A tyrosine on a loop of the target, a transporter from Gammaproteobacteria, lies within reach of both the framework and the binding loops of a nanobody.

Target sequence: MERRPLFFSVLLVAGWSACTGAQAQAGGSVDEIARKLQDPGAAMVSVPFQYNYLGSAGPGGDYDNQQFKVQPVIPFVGERGKFLLRPILPYQWNEFPERRHGFGDLFVQGYYIPTHPGQERATEIGFGAAAMIDTAGHDSLGTGKYSLGPAFILVHKAGKWTLGMLGNHLWSVGGDRDRDDVVITNVQPFVAYSLPKGWAINSTSEISYNWEAASGDRWTVPLGLTASKVVPIGRMPVSFGFGGFYNVERPEYANRWTARLSVTLVFPE

Starting nanobody: EVQLVESGGGLVQAGESLRLSCAASGSSISKAIVGWYRQPPGKQREGVAAIIQFGIKYYAESVKGRFAISKANAKNTVYLQMNSLRPEDTAVYYCKVSLGSRDYWGQGTQVTVSS

Predicted complex (target, then binder):
Amino acid sequence: MERRPLFFSVLLVAGWSACTGAQAQAGGSVDEIARKLQDPGAAMVSVPFQYNYLGSAGPGGDYDNQQFKVQPVIPFVGERGKFLLRPILPYQWNEFPERRHGFGDLFVQGYYIPTHPGQERATEIGFGAAAMIDTAGHDSLGTGKYSLGPAFILVHKAGKWTLGMLGNHLWSVGGDRDRDDVVITNVQPFVAYSLPKGWAINSTSEISYNWEAASGDRWTVPLGLTASKVVPIGRMPVSFGFGGFYNVERPEYANRWTARLSVTLVFPE
Amino acid sequence: EVQLVESGGGLVQAGESLRLSCAASGSSISKAIVGWYRQPPGKQREGVAAIIQFGIKYYAESVKGRFAISKANAKNTVYLQMNSLRPEDTAVYYCKVSLGSRDYWGQGTQVTVSS
């Protein structure tokens, strides 16, 4: 089977970066930046670009899919707390369920964390909402639904450890009436350990529970590790990461493993 | 306790159409992953079509564009519309319903396509 996947990415690196006062860093080292990148609640602008190779999908495990995500983190810091906006836009190259490429559904998370500026906190808790927006280019690349619901974030820092959980619950509220309803709970526990010279090791499990599936097909539970390193490229810190995951629980026909590469542009403030 | 009864197989000439049905009893299939498999003479059973999470449909490359899978929840039945049949589509066709903890299979229905 011969395939020519498109490796083009639409880079919206744009003047938006220039408008944010693109400084390589202010007041931090590569180790501090690497540590902050493990904290999904950090008030630091970053733009992760993530490539995933999704292996052994479909009947007999005979299919592989590819996914590229752009995941900006946009903080808004105020006197009584911070608000984080985290959009995720996927582009997919699927063999399964059909040979198709295009955008998937846009996922947007917003969190308010009542962290007072200038106060140190070992544990931060935030609340917000998440939405899944029917932006997929073809039926096989998305749910066909607009979904939304509550979200939370929990982060605990202890020395070189950063750990916690993100979570949300979504109900479909609109979209294609001929498609299945969406009722899904996502939880994302994570643990990371910071190493010298800008390195970090991270284990993040993007767990989902599909309430609209039969009981044995509801869980997706990946286990795996990533390693990353922040390097200065000119005046901009850039994180390079790689890792892999194995789905210890998965619905029938879901991929069994994932290989991941990431590049994260960092705009420290 | 879950039973699947296939029907609609038979002998047809190349280029003709058949519609397979799989009636389920004992449990609702509205949330199940459902599909059709086939076993050609002397070969291993292979996947043909499925309806997976979020109602997304899968088709094997050899049948894409010619076969259509559907599910009627009110009738607790899965269908496979097979158009433009070819001699290589000759096989025993099996309905499969996954309820997560168990897979349930029908007994199979023979489809024979003569040239």

Positions are counted sequentially along each chain, not by an antibody numbering scheme. All structures and outcomes here are computed, and none has been tested experimentally.

That tyrosine, Y253, touches the binder's I33 and I52 and hydrogen-bonds to its Y37. CDR2 spreads over the target's F96 and P97, while CDR1 and CDR3 lie near the acidic D217 and E252. Each trial mutates the reference, the best design so far.

Trial 1 combines I52W and Y59I in CDR2, and predicted binding is unchanged. Tryptophan keeps isoleucine's contacts with the target's F96 and Y253, reaches A254 and hydrogen-bonds to the backbone of E252. Position 59 only grazes P97 either way, and the binder's Q53 loses contact with P251. Gains and losses may cancel, and neither mutation is kept.

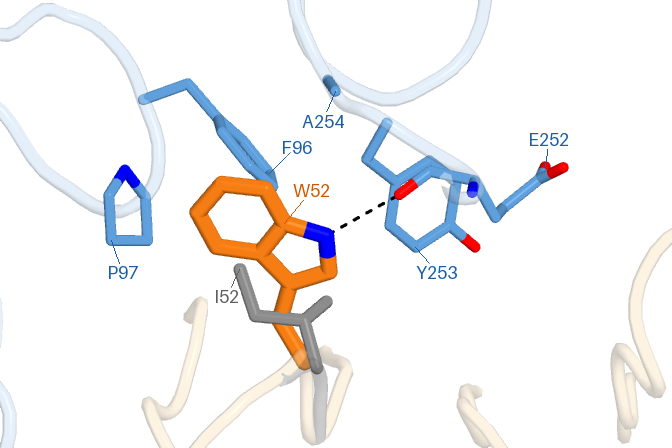
I52W beside the target's F96, E252, Y253 and A254, with the old side chain gray, the new one orange and target residues blue. The close-ups each come from a single predicted structure, whose polar contacts are dashed; the text counts only contacts that most of the models share.

With I56L in CDR2, trial 2, predicted affinity rises. Both isomers rest against the target's P97 and S140, so the contacts do not explain the gain. Leucine branches farther from the backbone and may fit more comfortably. L56 enters the reference.

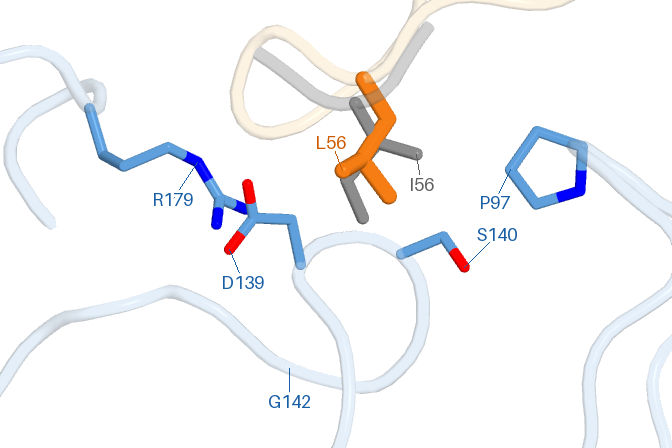
I56L with the target's P97 and S140.

Trial 3 pairs Q53F in CDR2 with G100A in CDR3, and the predicted effect is negative. Glutamine touches the target's P251 and hydrogen-bonds to the backbone of D217; phenylalanine, lacking a polar group, leans on Y253 instead. A100 gains a backbone hydrogen bond with S215, but the binder's I33 loses E252. The exchange appears unfavorable, and the reference stands.

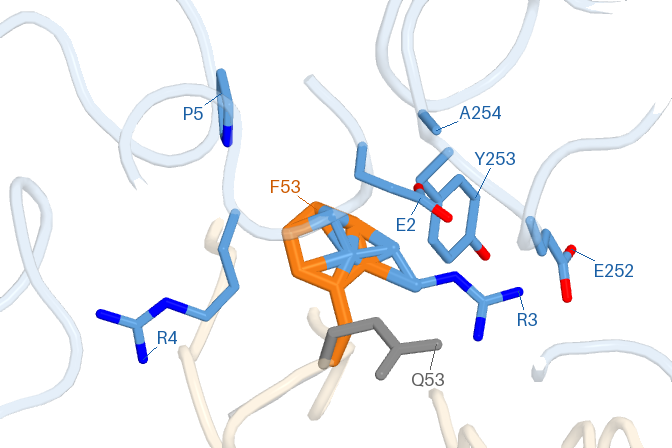
Q53F near the target's E252, Y253 and A254.

Predicted affinity falls sharply in trial 4, with I33Y in CDR1 and S101D in CDR3. Tyrosine retains the target's D217 and E252 but loses Y253, while the binder's I52 and Q53 lose P97 and P251. Position 101 only brushes G216 before and after. An oversized ring or added negative charge near an acidic surface could be responsible, and both are discarded.

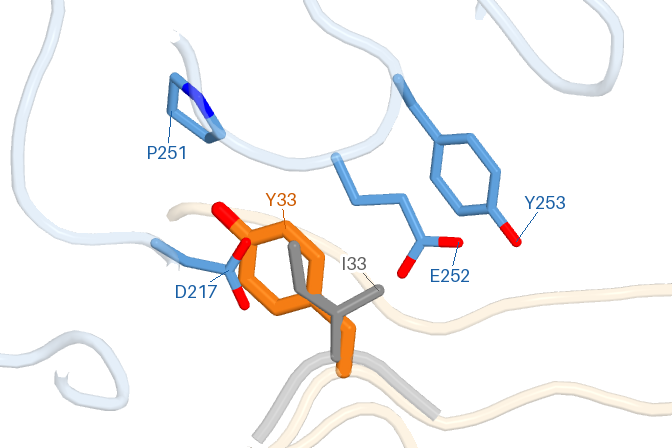
I33Y among the target's D217, P251, E252 and Y253.

Trial 5 makes Y58W in CDR2 and S98G in CDR3, and predicted binding is improved. Like tyrosine, tryptophan covers the target's P59, Y63, F96 and P97 and hydrogen-bonds to Y63, perhaps with more surface buried. Glycine gives up serine's faint contact with E252 and may let the loop bend more easily. This trial cannot divide the credit, and both join the reference.

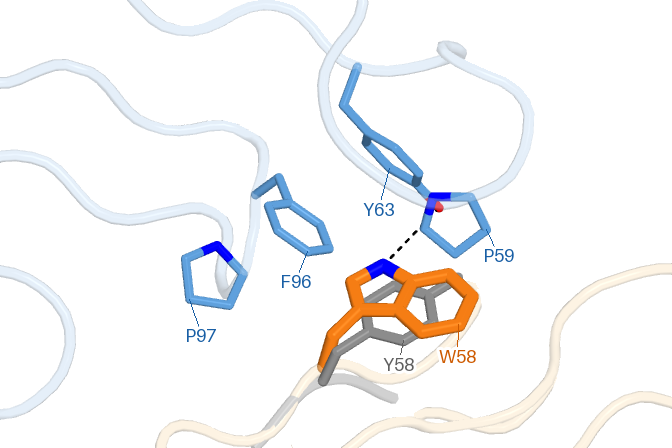
Y58W against the target's P59, Y63, F96 and P97.

F54K and L56N, both in CDR2, are predicted to be very harmful in trial 6. Beforehand, F54 lies against the target's T143, V182 and I184, and L56 against P97 and S140. The variant cannot be placed reliably, so its contacts are unknown. Replacing greasy side chains with polar ones plausibly undermines this patch, and the reference is retained.

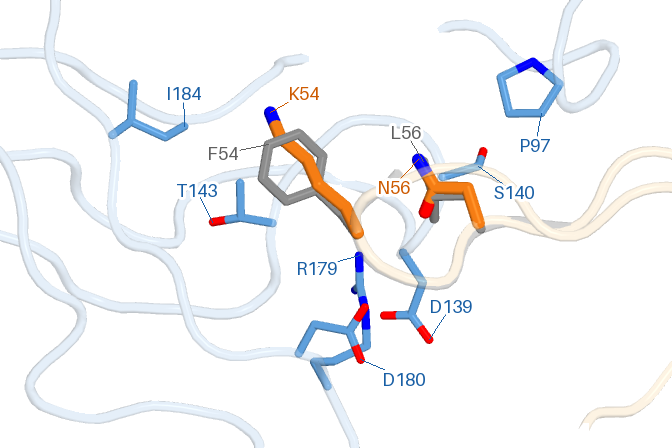
F54K and L56N laid onto the earlier design's pose, near the target's P97, S140, T143 and I184.

In trial 7, I33A and G98M, predicted binding is greatly reduced. Isoleucine spans the target's D217, E252 and Y253, whereas alanine hardly reaches E252. Methionine settles against D217 and E252, and the binder's Q53 gains N210, but F54 loses I184 and G100 loses its backbone bond with S215. A gap at 33 or bulk at 98 could be the cause; neither is kept.

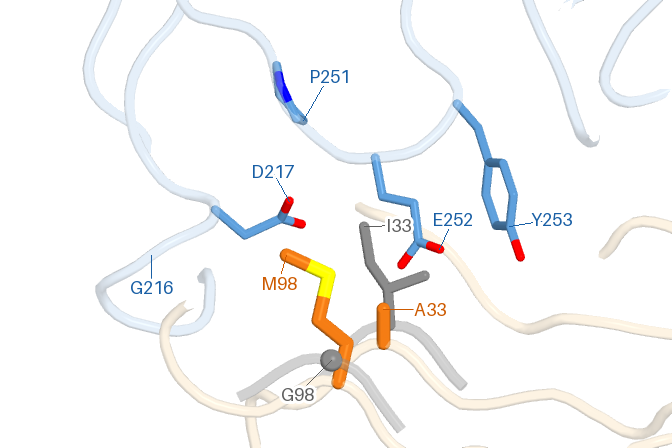
I33A and G98M beside the target's D217, E252 and Y253.

Trial 8 tests L56G alone, and predicted affinity falls. Contacts with the target's P97 and S140 vanish with the side chain. The neighboring F54 gains a backbone hydrogen bond to the target's R179 but loses I184. Leucine's packing appears to contribute, and it stays.

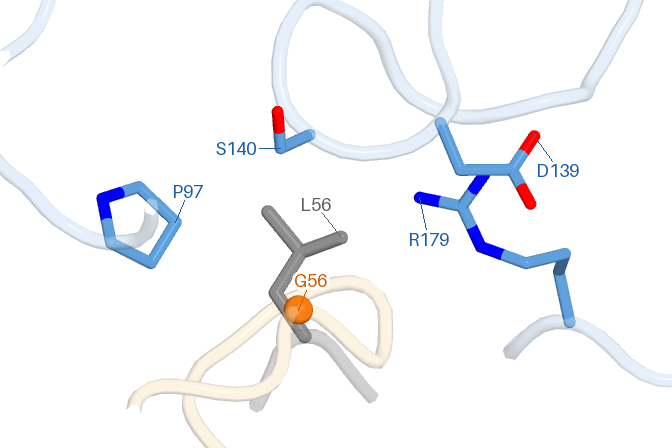
L56G near the target's P97 and S140.

I52W returns in trial 9, now with G100T, and the predicted effect is positive. Tryptophan preserves contacts with the target's F96, P97 and Y253, adding A254 and a hydrogen bond to the E252 backbone. Threonine gives up glycine's backbone bond with S215, but the binder's L99 now bonds to the backbones of S215 and G216, and A50 meets Y253. Meanwhile Q53 loses its bond to D217, and L56 loses S140. Both mutations are adopted, though the different outcome in trial 1 suggests that tryptophan's value depends on its context.

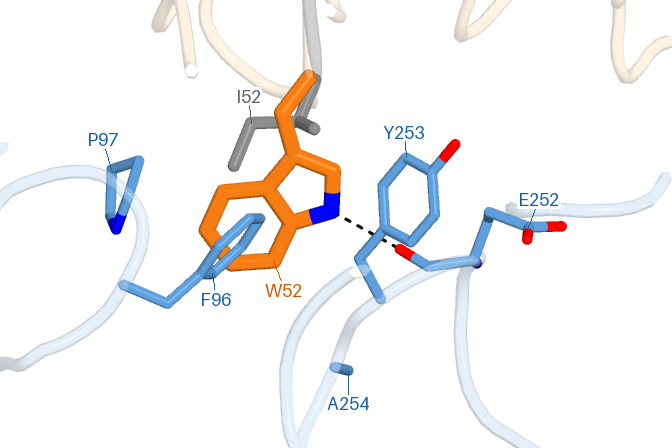
I52W with the target's F96, P97, E252, Y253 and A254.

Predicted binding is reduced in trial 10, by W52L together with L99M in CDR3. Leucine at 52 still touches the target's F96, P97 and Y253 but misses A254 and cannot donate the indole's hydrogen bond. M99 loses the backbone bonds with S215 and G216, and the binder's A50 leaves Y253. New hydrogen bonds from its Q53 and F54 apparently do not compensate, so the reference holds.

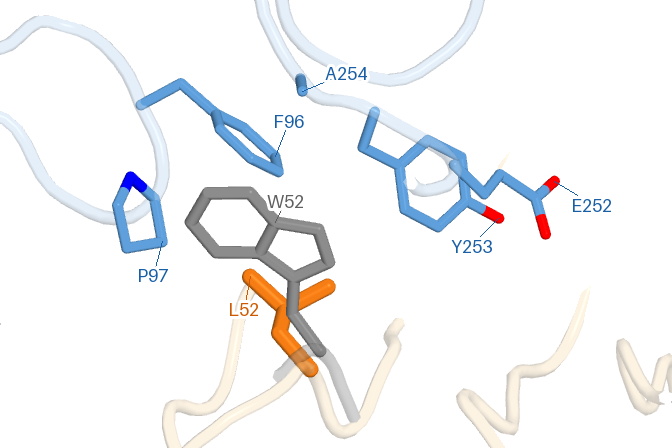
W52L with the target's F96, P97, Y253 and A254.

K57R in CDR2, trial 11, is predicted to be harmless. Lysine skims the target's P97 and E98, and arginine only P97. Exchanging positive side chains at the rim probably alters little, and lysine remains.

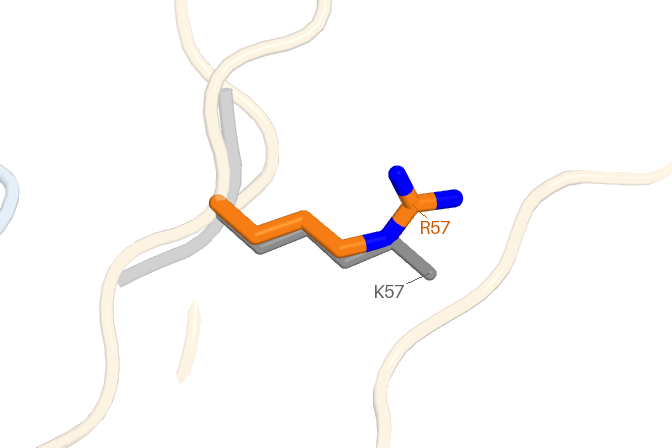
K57R, with no target residue close enough to be drawn.

Trial 12 introduces I33V and S101A, and predicted affinity falls steeply. Valine, one carbon shorter, keeps the target's Y253 but loses D217 and E252. Position 101 stays marginal, beside G216. The contacts point to position 33, although neither mutation is tested alone, and both are dropped.

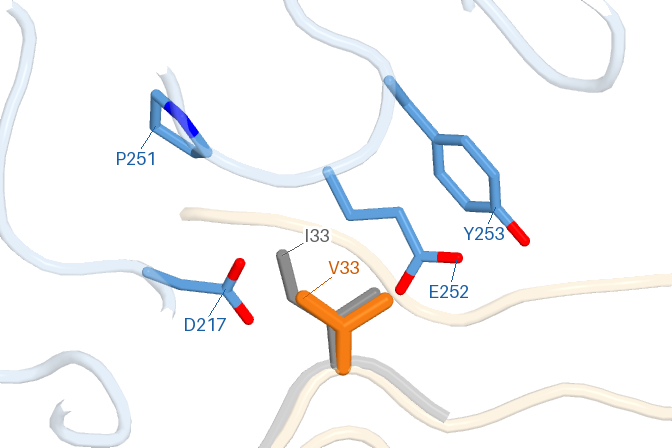
I33V among the target's D217, E252 and Y253.

The reversal L56I, trial 13, has a strongly negative predicted effect. Isoleucine keeps the target's P97 and even adds S140, but the binder's W58 loses its hydrogen bond to Y63. Branching close to the backbone may disturb the loop, consistent with trial 2. Leucine is retained.

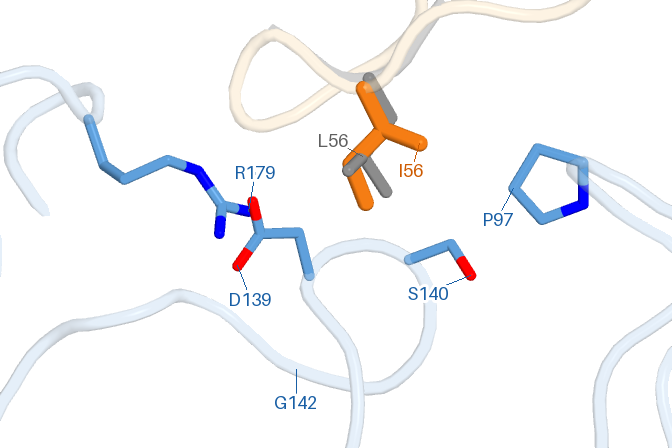
L56I beside the target's P97 and S140.

With K31I in CDR1 and L56N, trial 14, predicted binding is much reduced. K31 normally lies along the target's E212 and A213, forming a salt bridge with E212 and a backbone bond with A214, while L56 covers P97. No dependable binding position emerges, and the variant is set aside. Isoleucine cannot make the salt bridge, but L56N, shared with trial 6, could explain both results.

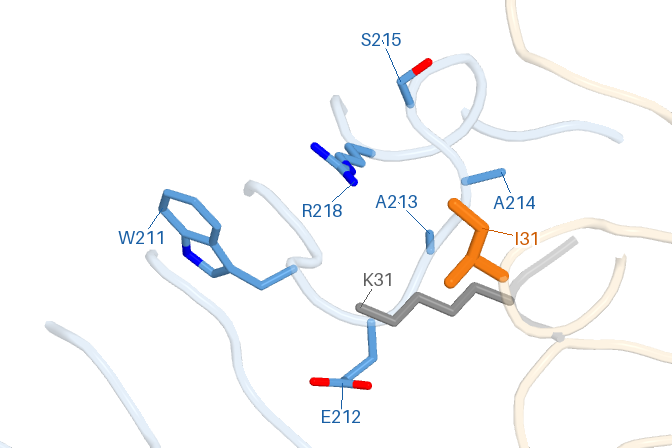
K31I laid onto the earlier design's pose, near the target's E212, A213 and A214.

Trial 15, G98R, leaves predicted affinity about the same. Where glycine scarcely meets the target, arginine lies against D217 and E252 and forms a salt bridge with D217. The binder's L99, however, loses its bonds to the S215 and G216 backbones. The charge pairing may just repay that loss, and glycine stays.

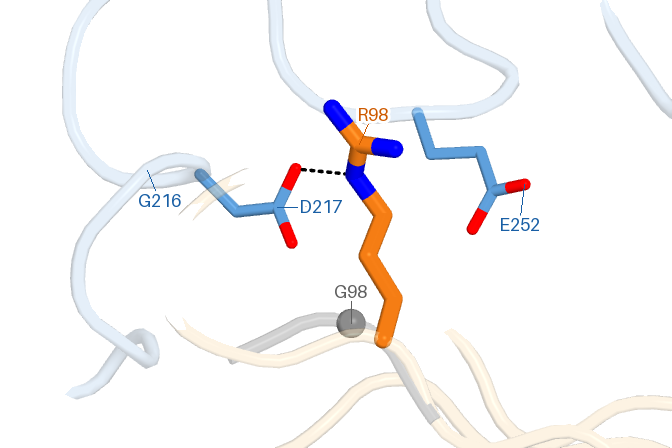
G98R with the target's G216, D217 and E252.

G98S, trial 16, is predicted to be very harmful. Serine hydrogen-bonds to the target's D217 and touches E252, and the binder's L56 regains S140, yet L99 again loses the same backbone bonds. Either side chain seems to displace CDR3, and serine lacks arginine's compensating charge. Glycine remains, now with direct support for its choice over serine.

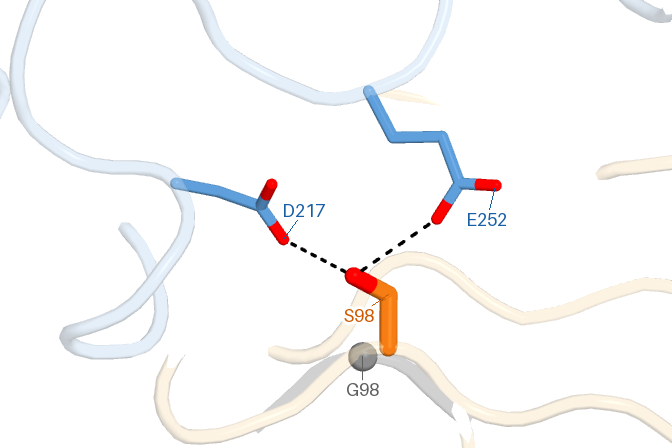
G98S beside the target's D217 and E252.

In trial 17, W58F and T100S, predicted affinity falls markedly. Phenylalanine covers the same target residues as tryptophan but cannot hydrogen-bond to Y63. Serine makes a backbone bond with S215 that threonine does not, while the binder's L99 loses its backbone pairing with S215 and G216. Either loss could matter, and neither mutation is kept.

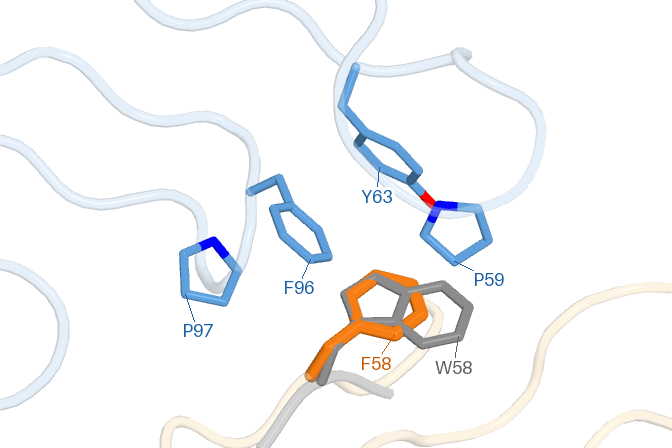
W58F against the target's P59, Y63, F96 and P97.

The best design is therefore that of trial 9, carrying I52W, I56L, Y58W, S98G and G100T. Its predicted binding is far better than the starting nanobody's, and its interface is modelled with confidence.

Final sequence: EVQLVESGGGLVQAGESLRLSCAASGSSISKAIVGWYRQPPGKQREGVAAIWQFGLKWYAESVKGRFAISKANAKNTVYLQMNSLRPEDTAVYYCKVGLTSRDYWGQGTQVTVSS

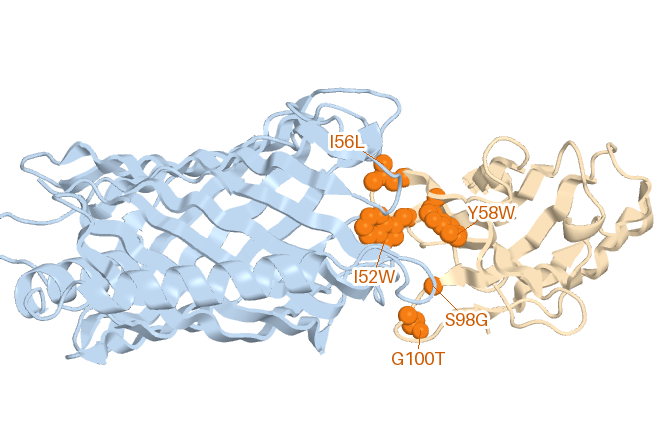
The final complex, with the target pale blue, the binder pale orange and side chains that differ from the start as orange spheres.

Against this target, the predictions favor a hydrophobic CDR2 spread over F96, P97 and Y253. They favor large aromatics that can donate hydrogen bonds at binder positions 52 and 58, leucine at 56, and isoleucine at 33 to span the target's D217, E252 and Y253. In CDR3 they favor glycine at 98, with arginine tolerated, in a loop that lets L99 pair with the target's S215 and G216 backbone. The binder's F54 on the target's V182, and its K31 and K96 salt-bridged to E212 and E252, complete the modelled interface, though their individual worth is untested.

The clearest choices to avoid are isoleucine or glycine at binder position 56 and serine at 98. Paired mutations also argue against resizing residue 33, placing polar side chains at 54 or 56, and removing the hydrogen-bond donors at 52 or 58. An added contact helps little in these models if it pulls a neighboring residue away from the target.